Ranking variants of a minibinder against acylphosphatase

The target is acylphosphatase: MVILTLINYTRVHIFVSGKVQGVYYRQNTAQKAEELGIVGWVRNLSDGRVESVMEGLDVNIDKMLSWCKFGPKDALVTDIKIMNEEYKKEFSTFDIVKTL

The starting design is: MTPEQQLRSIIRQAKRLFKREKRAHKKYKDKPKKIRAMKSFERQFRALTREARSILRNAGGRATPKMESLVKQAEIYWKNAKYTVEDVEAGEPN

Structure prediction before any mutation:
């Protein structure tokens, strides 16, 4: 029996709330994304949240989202809003971008 | 050491440097002193990145996707350090 493995690329847009600024959340997100082959961006928002758009293989996006729910050691994530979006192949790198 | 092993060593150094950067960021209260410290870390990440890029270039046809990924990781540490300097200069949290 041949097992068929589906390779799906996904795009997610997330907002992370809690003690997530001033704790190196963005920097650790970028490092984790690079380890998982995920592209996109992460930024601080002026309202205290962290926002990210991520594209990558479905299985790796799942791993990334699981990590984002806890973040780095000093973070305290109280909520994460996850929106699935249509995969666009919009990015070639993962970047930290300006606070908005 | 193989070029990949050399790159993994550079990443280990970057991880240690990142821990030191985080501790310094928390330790320094005086803004000018904190800015100088963060700029010093940025320069050190830059040096590690230049070394990683040199190893990849010198590998030539032996360069692998894993080696390229390791260089990108070093580049991310350096880019993140530049953003940290900008955040401290602007009085913004990181």
């Amino acid at each position: 029996m041949v097992i068929l493995t589906l390779i799906n690329y996904t795009r997610v847009h997330i907002f992370v709330s809690g003690k997530v600024q001033g704790v190196y959340y963005r920097q650790n997100t970028a490092q984790k994304a690079e380890e998982l082959g995920i592209v996109g961006w992460v930024r601080n928002l002026s309202d205290g949240r962290v926002e990210s758009v991520m594209e990558g293989l479905d299985v790796n996006i799942d791993k990334m989202l699981s990590w984002c729910k806890f973040g780095p050691k000093d973070a305290l994530v109280t909520d994460i809003k996850i929106m699935n979006e249509e995969y666009k192949k919009e990015f070639s790198t993962f970047d930290i971008v300006k606070t908005l | 050491m193989t070029p990949e092993q050399q790159l993994r060593s550079i990443i280990r150094q970057a991880k240690r440097l990142f821990k030191r950067e985080k501790r310094a960021h928390k330790k320094y209260k005086d803004k000018p002193k904190k800015i100088r410290a963060m700029k010093s870390f940025e320069r050190q990440f830059r040096a590690l990145t230049r070394e990683a890029r040199s190893i990849l270039r010198n590998a030539g046809g032996r360069a692998t996707p894993k080696m390229e990924s390791l260089v990108k990781q070093a580049e991310i540490y350096w880019k993140n350090a530049k953003y940290t300097v900008e955040d401290v200069e602007a009085g913004e949290p990181n």

All structures and binding effects described here are computed, and none has been measured.

1. Q: D87, in the binder's third helix, forms a salt bridge with target R26. Could D87T weaken the interaction?

A: Unlikely; it is predicted to strengthen it, and the edit is kept. T87 only grazes R26, but the binder's tail gains backbone hydrogen bonds, from P93 to target R26 and from N94 to target Y24. In this setting, a better seated tail may outweigh the lost salt bridge.

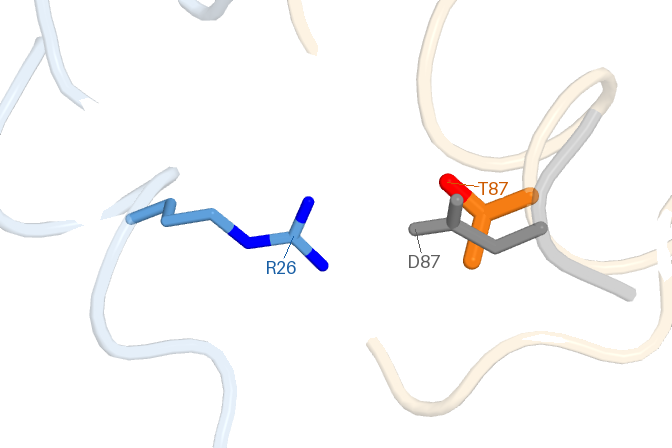
D87T beside target R26, with the old side chain gray, the new one orange and the target's residues blue. Dashes in these pictures mark polar contacts in a single prediction; the text counts only contacts that most of the models share.

2. Q: Binder N80, in helix 3, rests against target Q27 and hydrogen-bonds to its backbone. Is N80D a help, a hindrance or neither?

A: A large hindrance, by prediction, so the round 1 design stays. The variant cannot be placed reliably on the target, leaving no contacts to explain the drop.

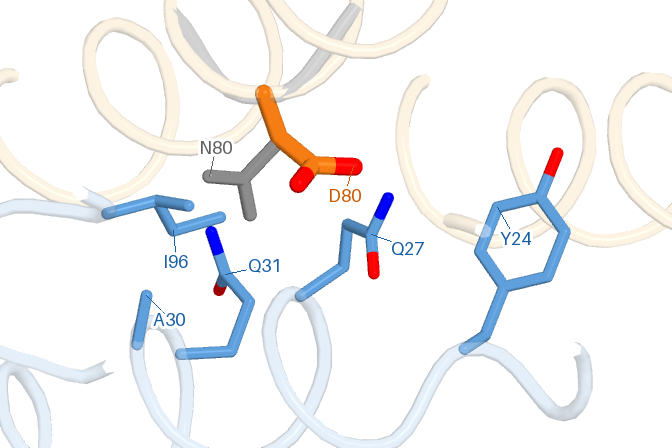
N80D laid onto the earlier design's pose, near target Y24, Q27 and I96.

3. Q: Binder F18 in helix 1 lies against target Y24, K72 in helix 3 against target E34, and E92 in the tail hydrogen-bonds to target T99. Is binding preserved, improved or reduced after F18W, K72M and E92Q?

A: Predicted binding is greatly reduced, and all three are dropped. No dependable complex emerges, and this round cannot separate the larger ring from the two lost charges.

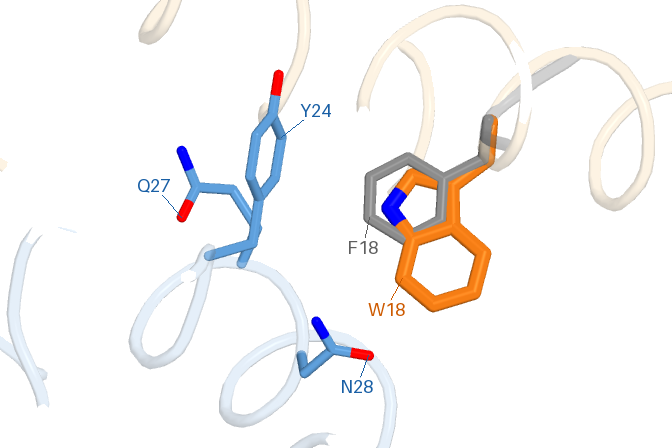
F18W laid onto the earlier design's pose, with target Y24, Q27 and N28.

4. Q: Binder I76, in helix 3, contacts target A30, Q31 and E34. In the tail, E92 bonds to target T99, while P93 touches target Q21 and bonds through its backbone to R26 and N44. Could I76Y, E92N and P93N weaken the interaction?

A: Yes, it is expected to weaken sharply, so none is kept. The binding arrangement is uncertain. Tyrosine might crowd the target helix, or losing proline might loosen the tail.

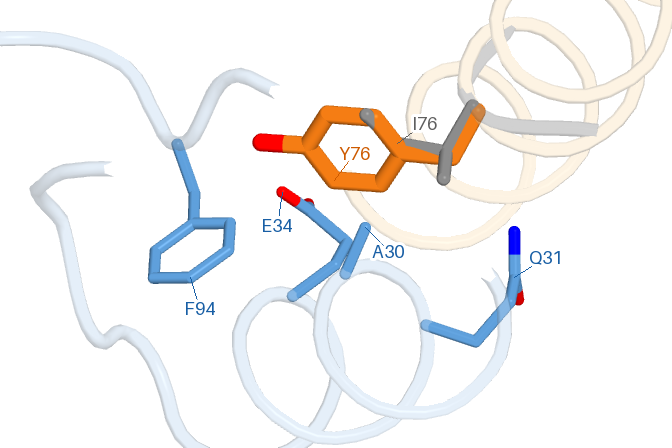
I76Y laid onto the earlier design's pose, with target A30, Q31, E34 and F94.

5. Q: The binder's last residue, N94, pairs its backbone with those of target G22, V23 and Y24, also hydrogen-bonding to Y24 and Q27 and leaning on Y24. What is your verdict on N94G?

A: A predicted hindrance, so N94 stays. No trustworthy pose shows why, though glycine gives up the side chain and adds flexibility.

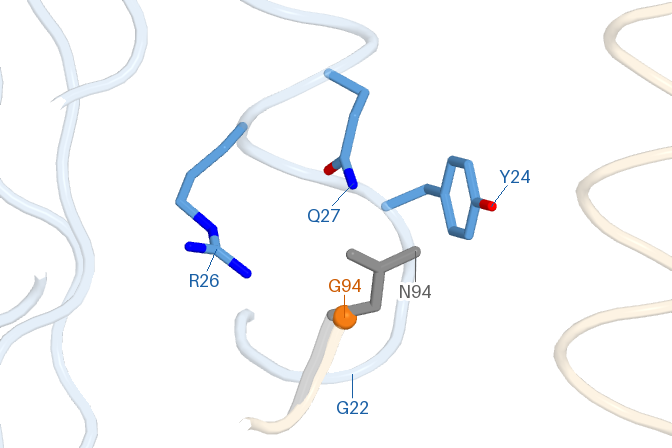
N94G with target G22, Y24, R26 and Q27.

6. Q: The ring of binder F18 sits against target Y24. Does F18H preserve, improve or reduce binding?

A: It greatly reduces modelled binding and is set aside. The complex is too uncertain to read, but this version of the binder may depend on the more hydrophobic ring.

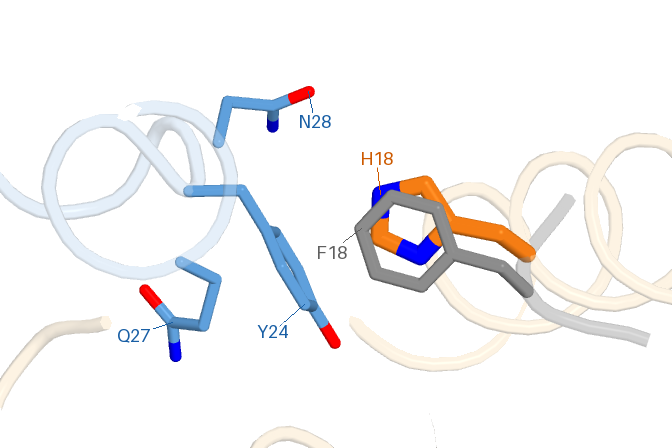
F18H with target Y24, Q27 and N28.

7. Q: Binder N80 contacts target Q27, T87 grazes target R26, and E92 bonds to target T99. Could N80D, T87D and E92L together weaken the interaction?

A: Unlikely; it is predicted to be far stronger, making this the best design so far. D80 and the restored D87 both form salt bridges with target R26. D80 also lies against target Q27 and I96, while D87 bonds to target T99 and L92 rests on it. N80D fared badly alone in round 2, so its effect depends on its company. Plausibly the aspartates hold the positive arginine together, though no single edit can take the credit.

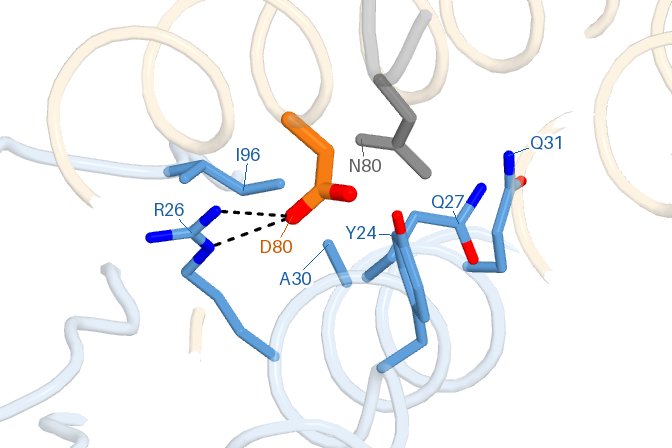
N80D with target Y24, R26, Q27 and I96.

8. Q: In helix 1, binder F18 touches target Y24 and Q27, and K22 also touches Y24. Binder P93 now just skims target Q21 and G22. Are F18R, K22F and P93Y a help, a hindrance or neither?

A: A hindrance in the prediction, so the round 7 design stands. R18 and F22 still meet target Y24, R18 bonds to target Q27, and Y93 to target N44. However, binder H25 leaves Y24, and helix 3 loses hydrogen bonds to target Q31 and E34, which may cost more than the new contacts supply.

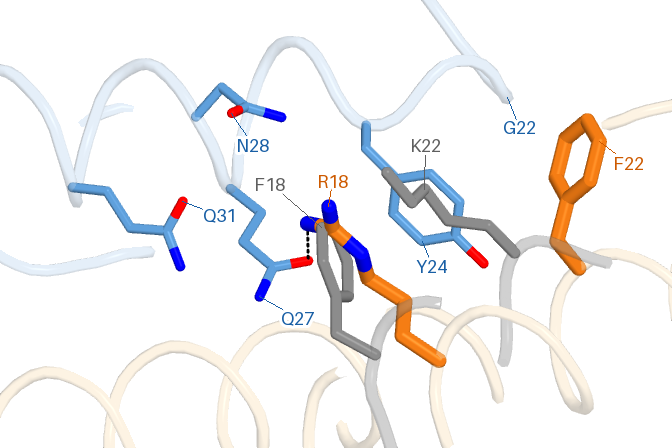
F18R and K22F with target G22, Y24 and Q27.

9. Q: Binder F18 still lies on target Y24 and Q27. Is binding preserved, improved or reduced following F18W alone?

A: Computed binding is much reduced, and F18 stays. Tryptophan reaches further, to target N28 and Q31, but binder I76 loses target Q27 and E34, and binder Y77 loses Q31. The larger ring probably gains its contacts at the expense of helix 3.

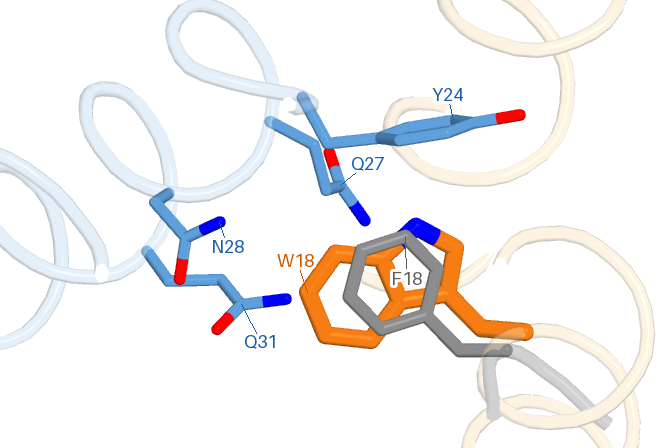
F18W with target Y24, Q27, N28 and Q31.

10. Q: Along helix 3, binder K72 touches target E34, hydrogen-bonds to T93 and the F94 backbone, and pairs with D95. Binder Y83 covers target I96, V97 and K98, and binder T84 bonds to target R26. Could K72S, Y83M and T84D weaken the interaction?

A: Yes, severely, according to the prediction, and they are discarded. S72 retains only E34, M83 loses I96, and D84 scarcely reaches Y24 or R26 on the target. Each loss could contribute, and another acid near R26 does not guarantee another salt bridge.

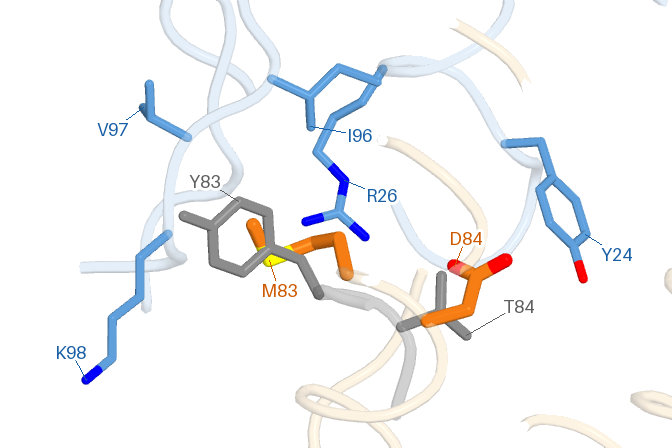
Y83M and T84D with target Y24, R26, I96, V97 and K98.

11. Q: Binder M38, in helix 2, only brushes target Y24. Would you call M38E a help, a hindrance or neither?

A: Neither, really; predicted binding is about the same, and M38 stays. Glutamate also just brushes Y24, suggesting that this position is peripheral.

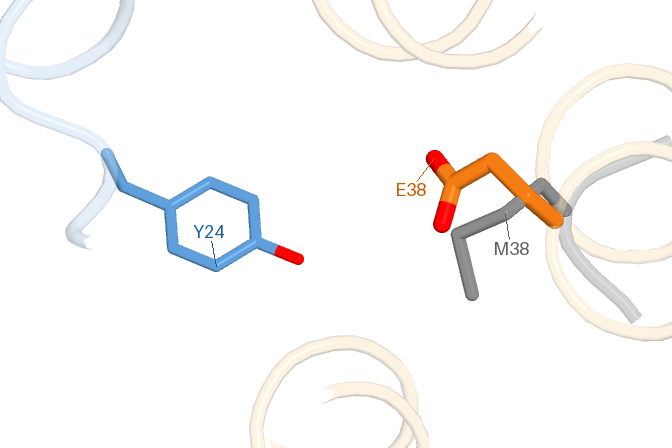
M38E beside target Y24.

12. Q: In the round 7 design, binder F18 contacts target Y24 and Q27. Is binding preserved, improved or reduced by F18H here?

A: Improved, as modelled, and H18 is carried forward. Histidine keeps a ring against Y24 and adds a hydrogen bond to Q27, while binder L92 gains contact with target S46. The same edit fared badly in round 6, so the changes at 80, 87 and 92 apparently create a setting that suits a small polar ring.

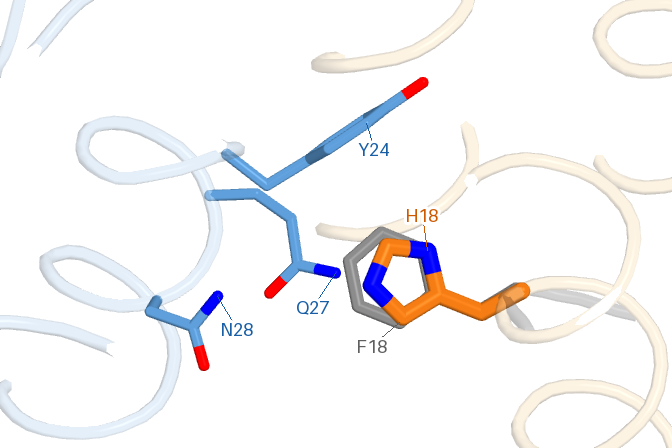
F18H with target Y24, Q27 and N28.

13. Q: Binder D80 has a salt bridge and a backbone hydrogen bond with target R26, and touches Q27 and I96. Could D80N weaken the interaction?

A: Yes, the predicted loss is large, and D80 stays. The variant finds no convincing placement. Asparagine is nearly the same size but neutral, so the charge probably matters in this design.

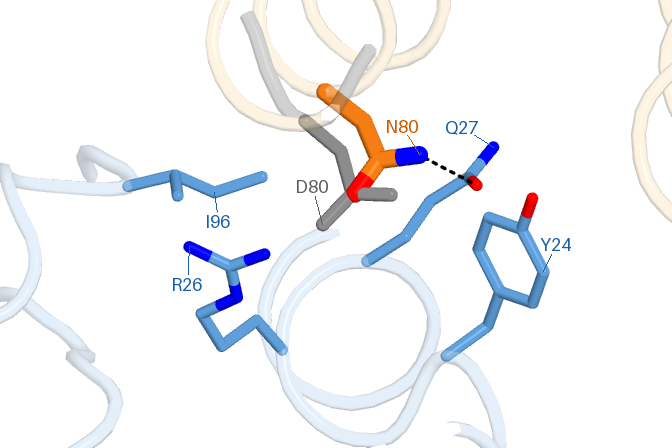
D80N with target Y24, R26, Q27 and I96.

14. Q: Binder H18 leans on target Y24 and hydrogen-bonds to Q27. What is your verdict on H18R?

A: A major hindrance to computed binding, so it is rejected. Arginine makes the same contacts, yet binder E21 and H25 lose their packing against target Y24, and H25 also leaves target G22. The long, charged side chain may unsettle the rest of helix 1.

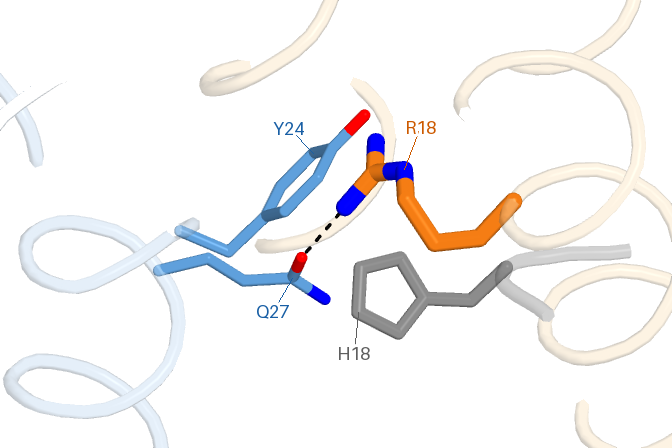
H18R with target Y24 and Q27.

15. Q: Start again from binder H18 against target Y24 and Q27. Does H18I preserve, improve or reduce binding?

A: It reduces predicted binding, and H18 remains. Isoleucine hardly reaches either residue, and binder H25 again loses target G22 and Y24. A branched hydrocarbon seems a poor substitute for a flat ring, and it cannot supply the hydrogen bond.

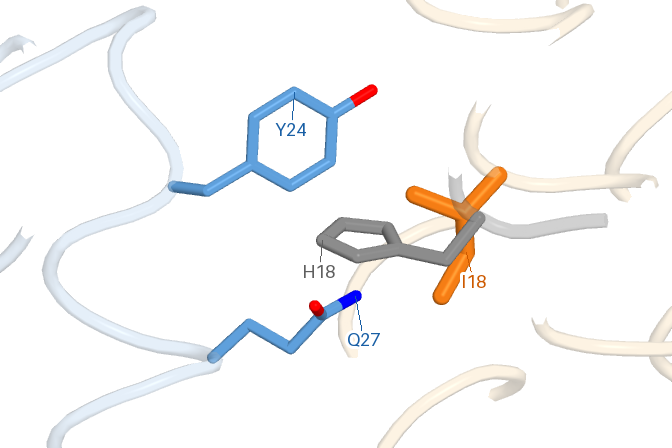
H18I with target Y24 and Q27.

16. Q: In helix 3, binder Q73 has a backbone hydrogen bond to target Q31, and binder E75 has no lasting target contact. Binder N94 now only skims target Q21, G22, R26 and N44. Could Q73Y, E75R and N94G weaken the interaction?

A: Unlikely; they are expected to strengthen it, giving a new best design so far. Y73 lies on target Q31 and E34 and bonds to the backbone of Q31 and E35. Binder R75 and K79 both gain salt bridges with target D95, and the G94 backbone bonds to target G22 and N44. Charge matching and wider packing may both help, and N94 has less to lose than in round 5, but the effects are not separated.

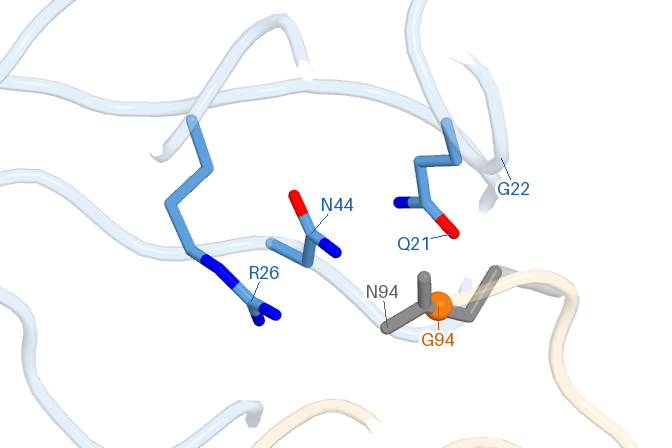
N94G with target Q21, G22, R26 and N44.

17. Q: Binder E21, in helix 1, touches target Y24. In helix 3, Y77 touches target Q27 and bonds to Q31, while D87 pairs with target R26 and bonds to N44 and T99. Are E21A, Y77E and D87V a help, a hindrance or neither?

A: A large predicted hindrance, and none is kept. No reliable complex results. Valine cannot make the polar contacts of D87, but round 1 tolerated losing that aspartate, so the other edits may share the blame.

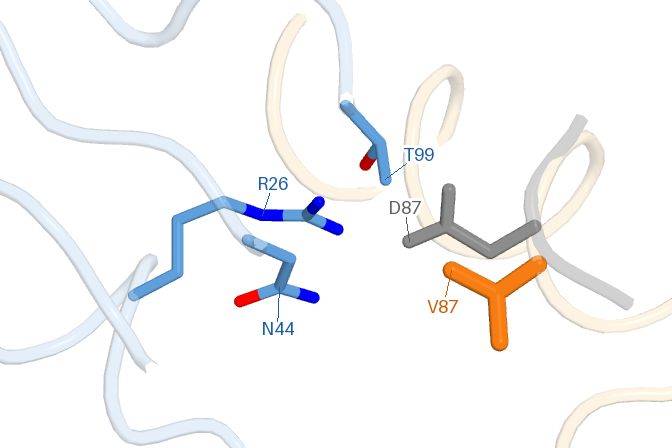
D87V laid onto the earlier design's pose, with target R26, N44 and T99.

18. Q: Binder M1, at the chain's start, and P65, in helix 3, make no persistent target contact, while P93 touches target Q21. Is binding preserved, improved or reduced following M1E, P65S and P93D?

A: Roughly preserved in the prediction, so the round 16 design stays. E1 and S65 remain off the interface and D93 still touches Q21, a contact that seems not to require proline.

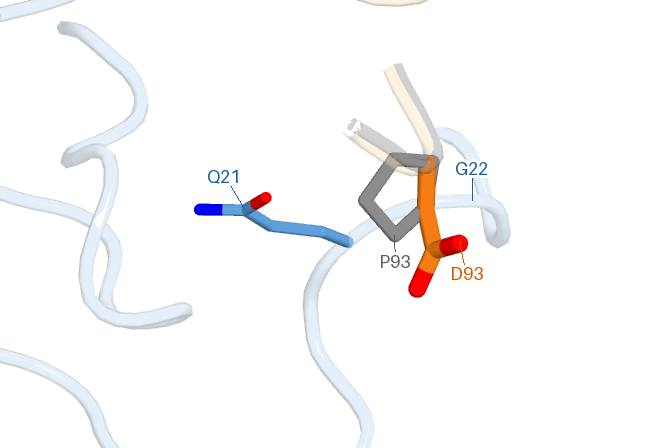
P93D with target Q21 and G22.

19. Q: Binder I76 nestles against A30 and Q31 of the target helix. Could I76Q weaken the interaction?

A: Yes, it is predicted to weaken it greatly, and I76 stays. Glutamine touches A30 and bonds to its backbone but leaves Q31. Binder Y73 also loses its bonds to the target backbone, and D80 its bond to target Q27. A compact hydrophobic side chain probably seats helix 3 better.

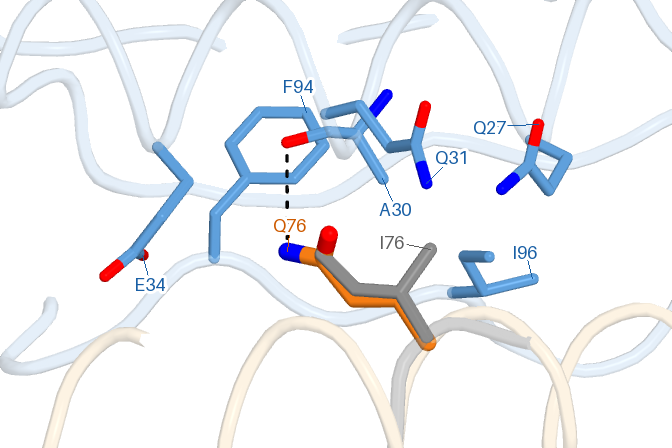
I76Q with target Q27, A30, Q31 and E34.

The best design overall comes from round 16 and is predicted to bind far better than the start. It carries F18H, Q73Y, E75R, N80D, E92L and N94G, with position 87 back at aspartate.

Its sequence is: MTPEQQLRSIIRQAKRLHKREKRAHKKYKDKPKKIRAMKSFERQFRALTREARSILRNAGGRATPKMESLVKYARIYWKDAKYTVEDVEAGLPG

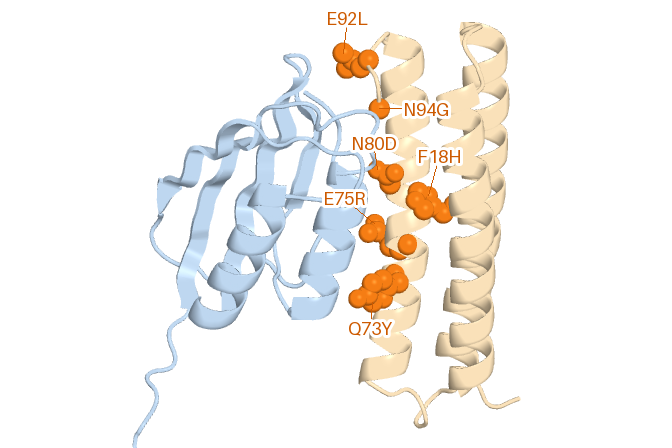
The final complex, with the target pale blue, the binder pale orange and side chains that differ from the start as orange spheres.

What does this target want from a binder? The predictions favor aspartates at binder positions 80 and 87 around target R26, with T84 hydrogen-bonding alongside. The case for D80 is the clearest, though only in the company of D87 and L92. They also favor a compact hydrophobic residue at 76, against target A30 and Q31, and a modest ring at 18, against target Y24 and Q27. Histidine does best there once the round 7 edits are present.

With less certainty, because these edits came in groups, the predictions favor tyrosines at 73 and 77 along the target helix, tyrosine at 83 over target I96 to K98, positive side chains facing target D95, and a tail whose backbone reaches target G22 and N44. Binder positions 1, 38, 65 and 93 appear more forgiving.

They disfavor tryptophan, arginine or isoleucine at 18, glutamine at 76, and neutralizing D80 once it pairs with R26. Several of those side chains keep or add contacts of their own while their neighbours lose theirs, so an edit is best judged across the whole modelled interface.